# Changing a nanobody's interface with a CPXCG protein

The target was a CPXCG motif-containing cysteine-rich protein from Planctomycetota.

Target sequence: MTKPQRRRRRQRSTFLEAAYICPSCGEEIIVPVDLSQGSFQEYVEDCPVCCCPNVITVEMDEHFDDQLQVMVRPE

Starting nanobody, numbered sequentially along its chain: QVQLQESGGGLVQAGGSLRLSCAASERLSSIFAVGWFRQAPGREREFLAQIYIKYDEAYYAESVKDRTTISRDNAKNTVYLEMNNLNADDTGIYFCAAVRRGYTLSERAYAYWGQGTQVTVSS

Folding the sequences together gives this model.
């Protein structure tokens, strides 16, 4: 731990990491999730391996203790 | 926690079809996603298909998309993989895996895995 506040990454309570399987190439992709952006987030991101565009949906499942889920589909 | 049991493997003739079952120890309503993977000897595990249970939406790897269907039966807590027009390259161990509903900090998309079922395609 050698950097200021914005470099600690693993210590901020609103940032998490989640994983999904790219439906086009099958690779496992880890994405950061910023909980301060809300309980439902949807955006397009190209797969970093195969470059295919994916719609990534992040949502909080309130029925399971505010648990986070990540869904991915091809654009 | 979630236990998965694959069945339906065995010897299949080339050009034939398979239907694999993945029985879950919990109701499917507590499972967010189920995926199917396979691994041939000496090769890395390959993604085949996944279904998002809540949305009833399925997505397939391009290499098998034209001959593969994933489906589910809520009453039996079971997800199925059907694959047609089999050939020798389809030989391997087939695994189902699950994402339980709820947050899991993980380096892996799928945290729960079955033991696998062998599929062997003969000529």

All structures and binding outcomes here were computed, and none was checked by experiment.

## CDR1 and the loop contacts

Trial 1 made the change S30A in the nanobody's CDR1, and predicted binding stayed about the same. Neither serine nor alanine kept a lasting contact with the target, so the lost hydroxyl probably had little to do there. The starting sequence remained the best design so far.

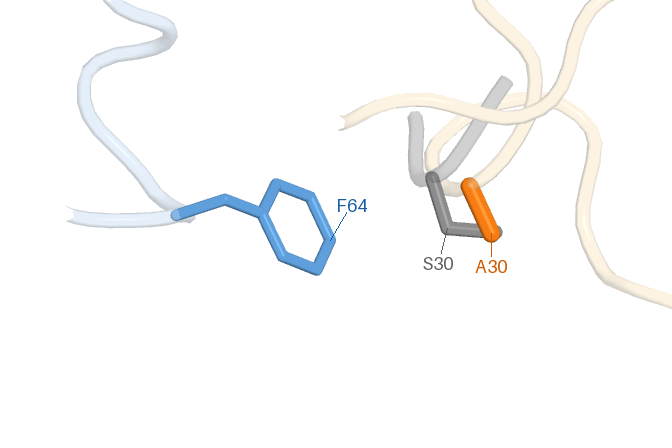
S30A near target F64, with the old side chain in gray, the new one in orange and the target's residues in blue. Here and below, any dashes link polar atoms that lie close in one sampled model; the text counts only contacts that most of the models share.

Trial 2 combined Y55N in CDR2 with Y103H in CDR3 and was predicted to bind worse. Y55 had hydrogen-bonded to target E59 and rested against target M71, while the backbone of Y103 had bonded to target Q67. The variant could not be placed reliably on the target. Asparagine may have been too short for tyrosine's two jobs, but either change could have been responsible.

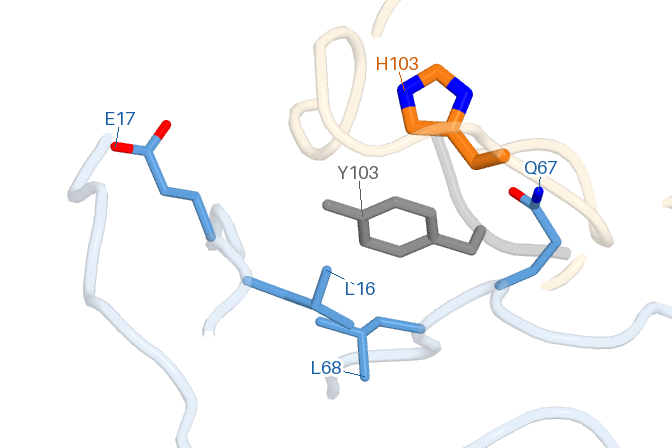
Y103H with target L16, E17, Q67 and L68.

Trial 3, with Y103F and R108Y in CDR3, also gave worse predicted binding. Phenylalanine removed only a hydroxyl from a residue that had bonded through its backbone. Tyrosine at 108 removed the positive charge that had formed a salt bridge with target E28. That looked like the larger chemical loss, though the variant's position was too uncertain to confirm it.

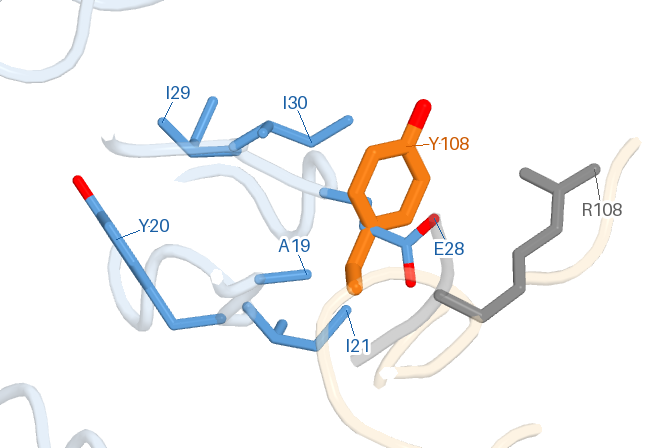
R108Y, laid onto the earlier design's pose, with target A19, I21 and E28.

In trial 4, F32S in CDR1 and R108S in CDR3 together were predicted to bind far worse. The ring of F32 had lain against target Q69 and M71, and R108 had paired with target E28. A small, neutral serine offers neither a broad surface nor a charge, and no dependable complex emerged.

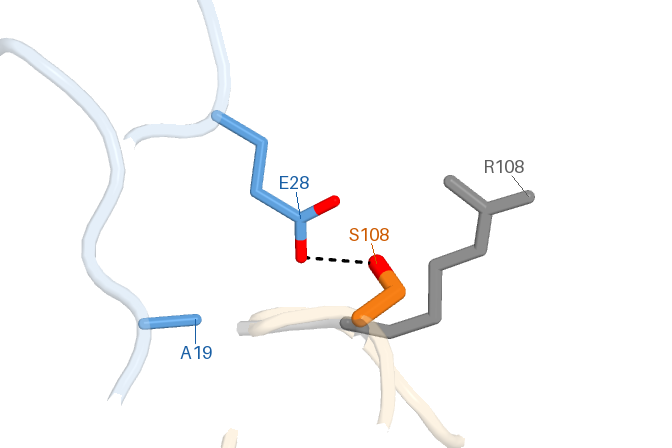
R108S with target A19 and E28.

## CDR3 beside the target's strand

Trial 5 tried S106G in CDR3, which left predicted binding essentially unchanged. Serine had only grazed target A19, whereas glycine made a hydrogen bond between its backbone and that of target E17. Glycine's flexibility may have allowed this pairing, but it brought no clear gain and the change was not kept.

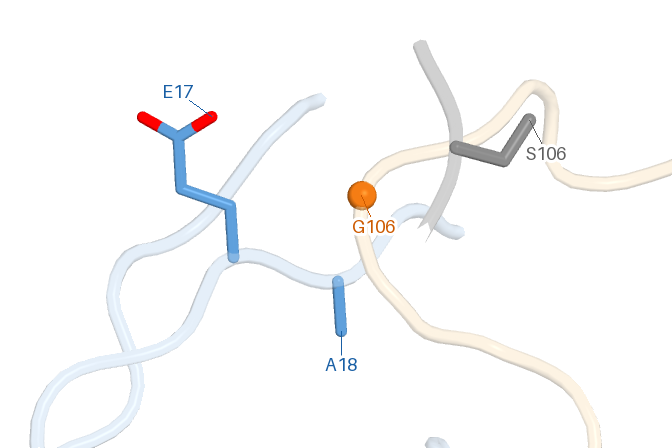
S106G with target E17 and A18.

With S106I, trial 6 was predicted to bind far worse. Serine's light contact with target A19 gave way to a complex that could not be modelled with confidence. Since glycine had been tolerated, the likely problem was isoleucine's branched bulk where the loop ran close to the target's strand.

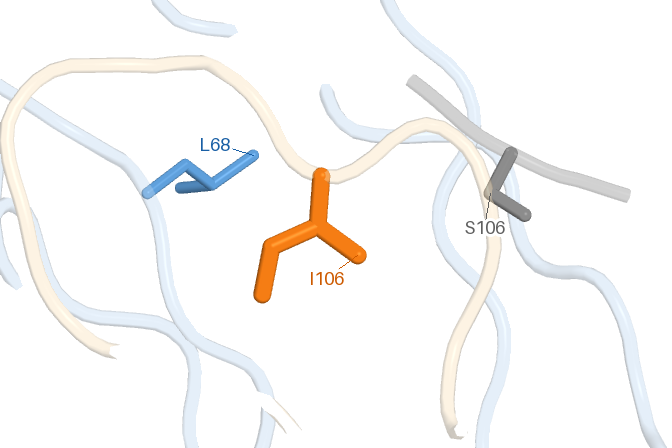
S106I, laid onto the earlier design's pose, with target L68.

## The surface around target I21 and M71

Trial 7 introduced Y52W in CDR2 and Y110W in CDR3, and predicted binding was worse. Y52 had leaned on target M71 and hydrogen-bonded to the backbone of target V72, while Y110 had covered target I21. Tryptophan is larger and lacks the hydroxyl, so it may have fitted either site poorly. The new contacts could not be established.

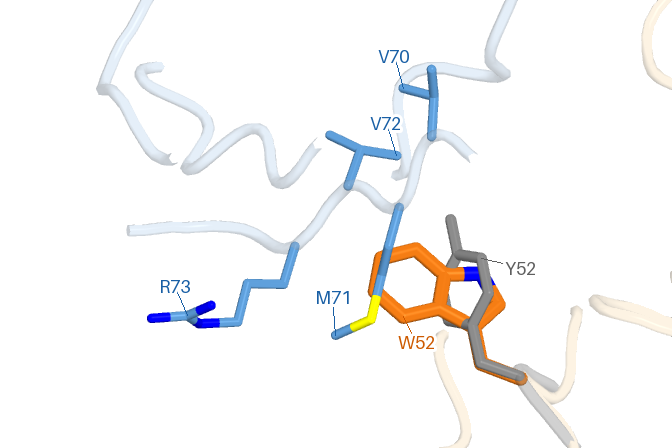
Y52W, laid onto the earlier design's pose, with target V70, M71, V72 and R73.

Trial 8 paired K54H in CDR2 with A109Y in CDR3 and was predicted to bind worse. K54 had formed a salt bridge with target E59. A109 had nestled among target A19, Y20, I21 and E28, its backbone bonding to the last of these. The variant had no trustworthy placement. Mostly neutral histidine could have weakened the charge pair, and tyrosine could have crowded a space suited to alanine.

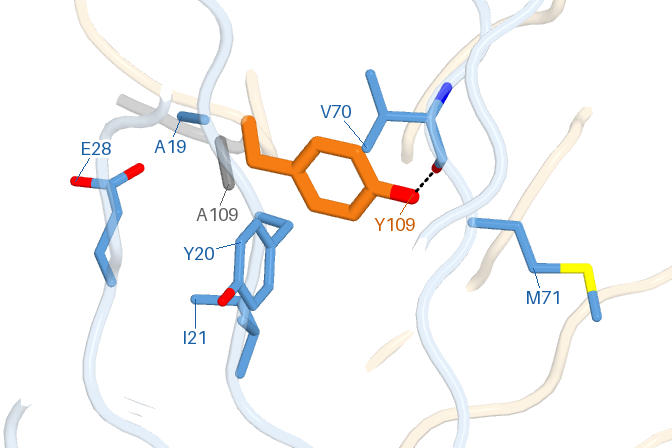
A109Y with target A19, Y20, I21 and E28.

F32L, the only change in trial 9, made predicted binding far worse. Phenylalanine had pressed against target Q69 and M71, and with leucine the nanobody's position became uncertain. Leucine is also hydrophobic, which suggested that this site depended on the ring's size or flat shape.

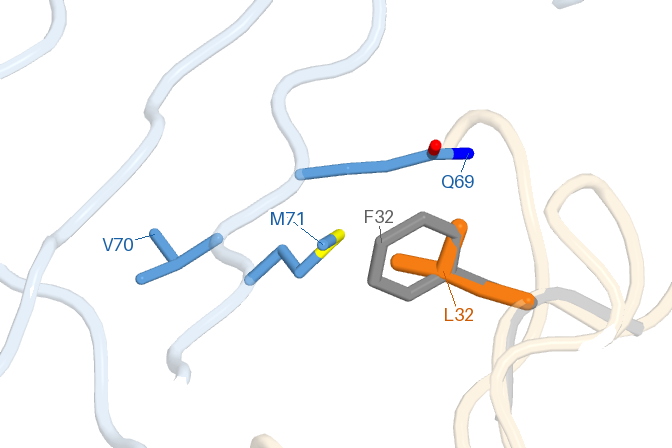
F32L, laid onto the earlier design's pose, with target Q69, V70 and M71.

Trial 10 combined F32Y with Y55Q and was predicted to bind far worse. Both original rings had contacted target M71, and Y55 had also bonded to target E59. The changes added a hydroxyl to one ring and removed the other, leaving no reliable arrangement. Whether tyrosine alone would have been tolerated at 32 remained unknown.

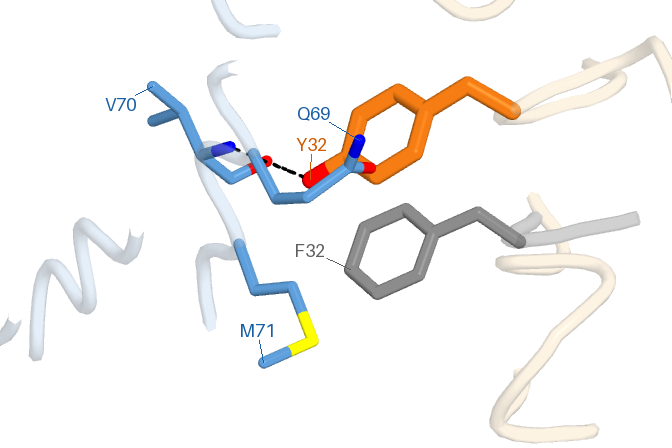
F32Y with target Q69, V70 and M71.

Trial 11 joined F32L to Y103L, again with far worse predicted binding. Neither the packing against target Q69 and M71 nor the backbone bond to target Q67 could be confirmed in the uncertain model. F32L alone had done similar damage, so this said little about leucine at 103.

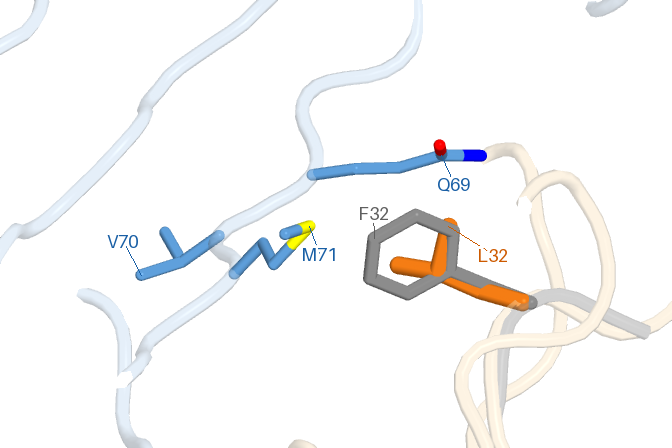
F32L with target Q69, V70 and M71.

## CDR1 opposite target V70

Trial 12 made the CDR1 changes S30G and A33Q, and the nanobody was predicted to bind far better. Position 30 still had no lasting contact, and Q33 just reached target V70, where alanine had held no steady contact. These local contacts hardly explained so large a gain, and neither change was tried alone.

There were also differences in CDR3. E107 now rested on target I30, although it came near the like charge of target E17. S106 made a backbone hydrogen bond with target A19, and R101 paired with target E62 as well as D61. The changes may therefore have altered how the whole nanobody sat. Both were carried forward in the new best design so far.

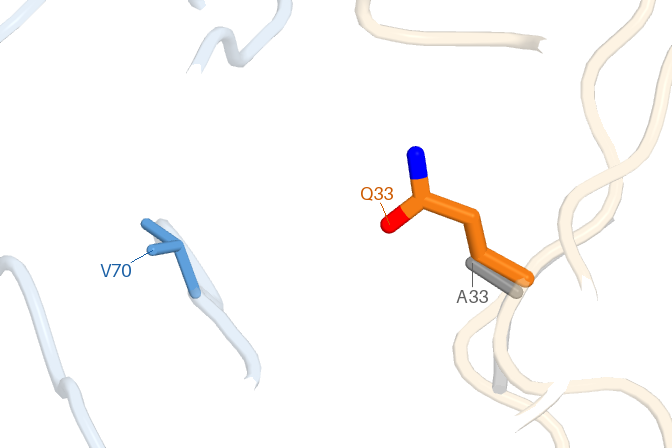
A33Q with target V70.

## The target's acidic patches

Trial 13 added Y55N and R101T and was predicted to bind far worse than the best design so far. N55 lost the hydrogen bond to target E59 and only brushed target M71. T101 gave up the salt bridges to target D61 and E62 for a faint contact with target Q69. Both shorter side chains apparently left acidic partners unserved. Elsewhere, binder F32 gained packing against target M71, but framework F37 came away from target I21 and binder E107 from target I30.

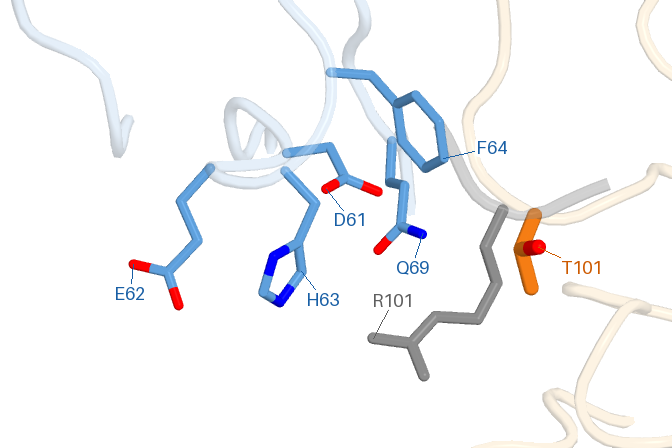
R101T with target D61, E62, F64 and Q69.

In trial 14, S106G with R108S gave far worse predicted binding. The backbone bond from 106 to target A19 and the salt bridge from 108 to target E28 both gave way to glancing contacts. Binder F37 and E107 again lost their packing, though Y103 settled against target L68. S106G had been harmless in trial 5, but serine had since acquired its backbone bond, so R108S could not take all the blame.

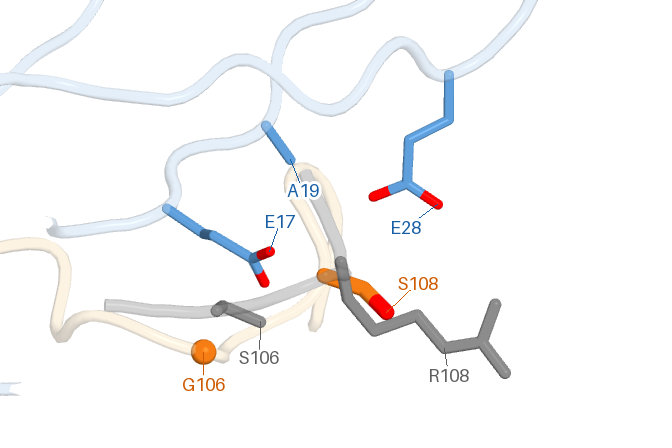
R108S and S106G with target E17, A19 and E28.

Trial 15 brought G102D and R108F into CDR3 and was predicted to bind worse. G102 had skimmed target D61, F64, Q67 and Q69, and aspartate kept only the light touch on Q67. F108 could not form the salt bridge to target E28, and binder E107 left target I30. Both changes made the loop more negative, which probably suited this acidic surface poorly.

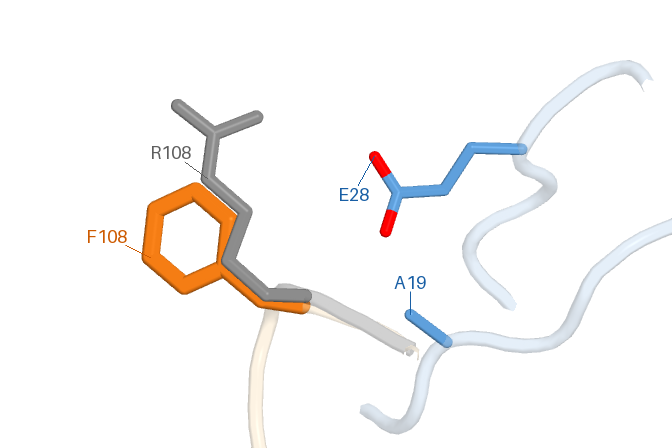
R108F with target A19 and E28.

S106D alone, in trial 16, was predicted to bind far worse. The backbone bond to target A19 disappeared, aspartate found no steady partner, and binder E107 lost its contact with target I30. Repulsion from target E17 may have contributed. Together with the isoleucine result, this suggested that position 106 needed to be small and uncharged.

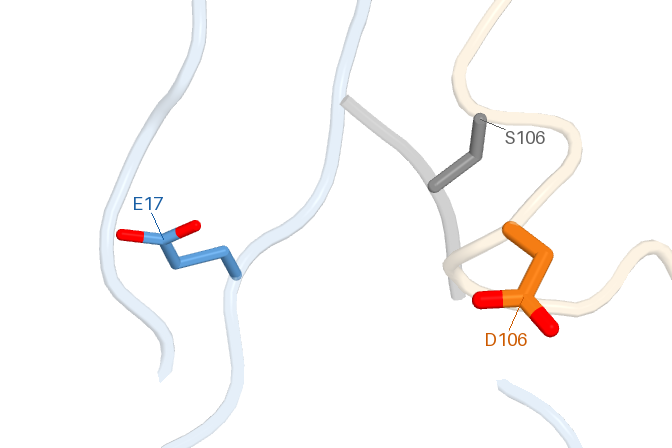
S106D with target E17.

Trial 17 placed Q50E and Y55D in CDR2, and predicted binding was far worse. Q50 had lightly touched target I21, while Y55 had engaged target E59 and M71. No credible complex was obtained. Plausible costs were a charge beside hydrophobic I21, the loss of a ring, and an acid facing another acid at E59.

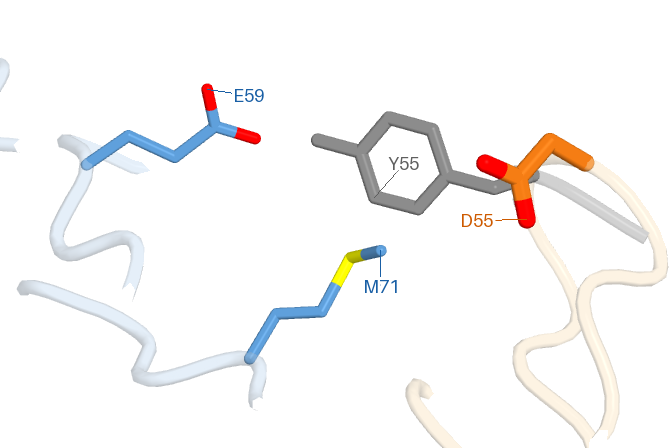
Y55D, laid onto the earlier design's pose, with target E59 and M71.

## CDR3 near target Q67

Trial 18 made the single change Y103Q and was predicted to bind better. In the best design so far, Y103 had only grazed target Q67 and L68, and glutamine did the same. Binder E107 gained packing against target E17, while F32 lost its packing with target V70 and L105 with target L16. These contacts did not clearly explain the gain, although a flexible polar side chain may have suited a site where the ring was little used. The change was kept.

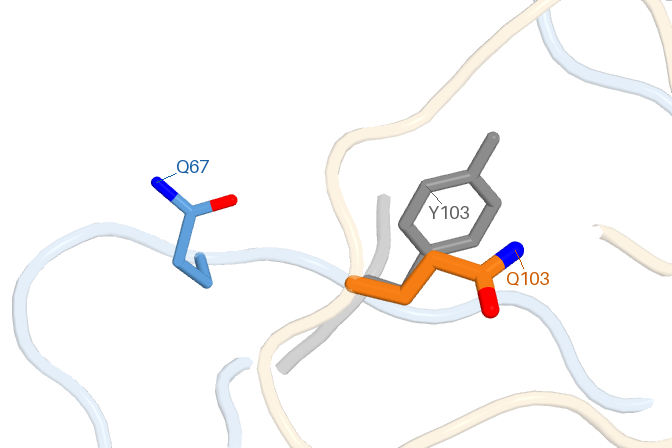
Y103Q with target Q67.

## The whole interface

The best design overall came from trial 18 and carried S30G, A33Q and Y103Q. It was predicted to bind far better than the start, with a confidently modelled interface.

Final sequence: QVQLQESGGGLVQAGGSLRLSCAASERLSGIFQVGWFRQAPGREREFLAQIYIKYDEAYYAESVKDRTTISRDNAKNTVYLEMNNLNADDTGIYFCAAVRRGQTLSERAYAYWGQGTQVTVSS

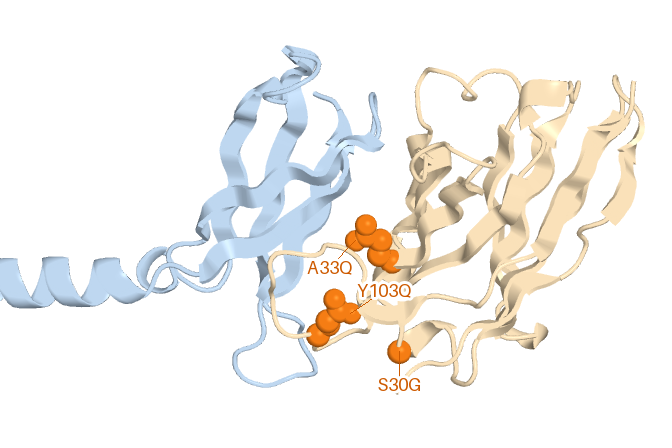
The final complex, with the target in pale blue, the nanobody in pale orange and the side chains that differ from the start as orange spheres.

The predictions favored aromatic side chains along the target's strands. In the final model, binder F32 lay against target Q69, Y52 and Y55 against target M71, and Y59 against target R73 and P74. Y52 and Y55 also hydrogen-bonded to target V72 and E59, respectively. Binder F37, F47 and Y110 gathered around target I21, while L105 supplied hydrophobic contact with target A18, V33 and L68. Among the rings, the evidence was firmest for F32, the only one of these changed alone.

They also favored positive charge facing the target's acidic loop, with binder R101 paired to target D61 and E62, and K54 finally to target E62. Every variant that replaced binder R108 fared worse, but each carried a second change, and its salt bridge was not among the final contacts. Small residues suited binder S106 and A109, whose backbones bonded to target A19 and E28.

The predictions argued against bulk at those close approaches, new acids near the target's own, and shrinking the contacting rings. The gains came at positions with little direct contact, from glycine at 30 together with glutamine at 33, and then from glutamine at 103.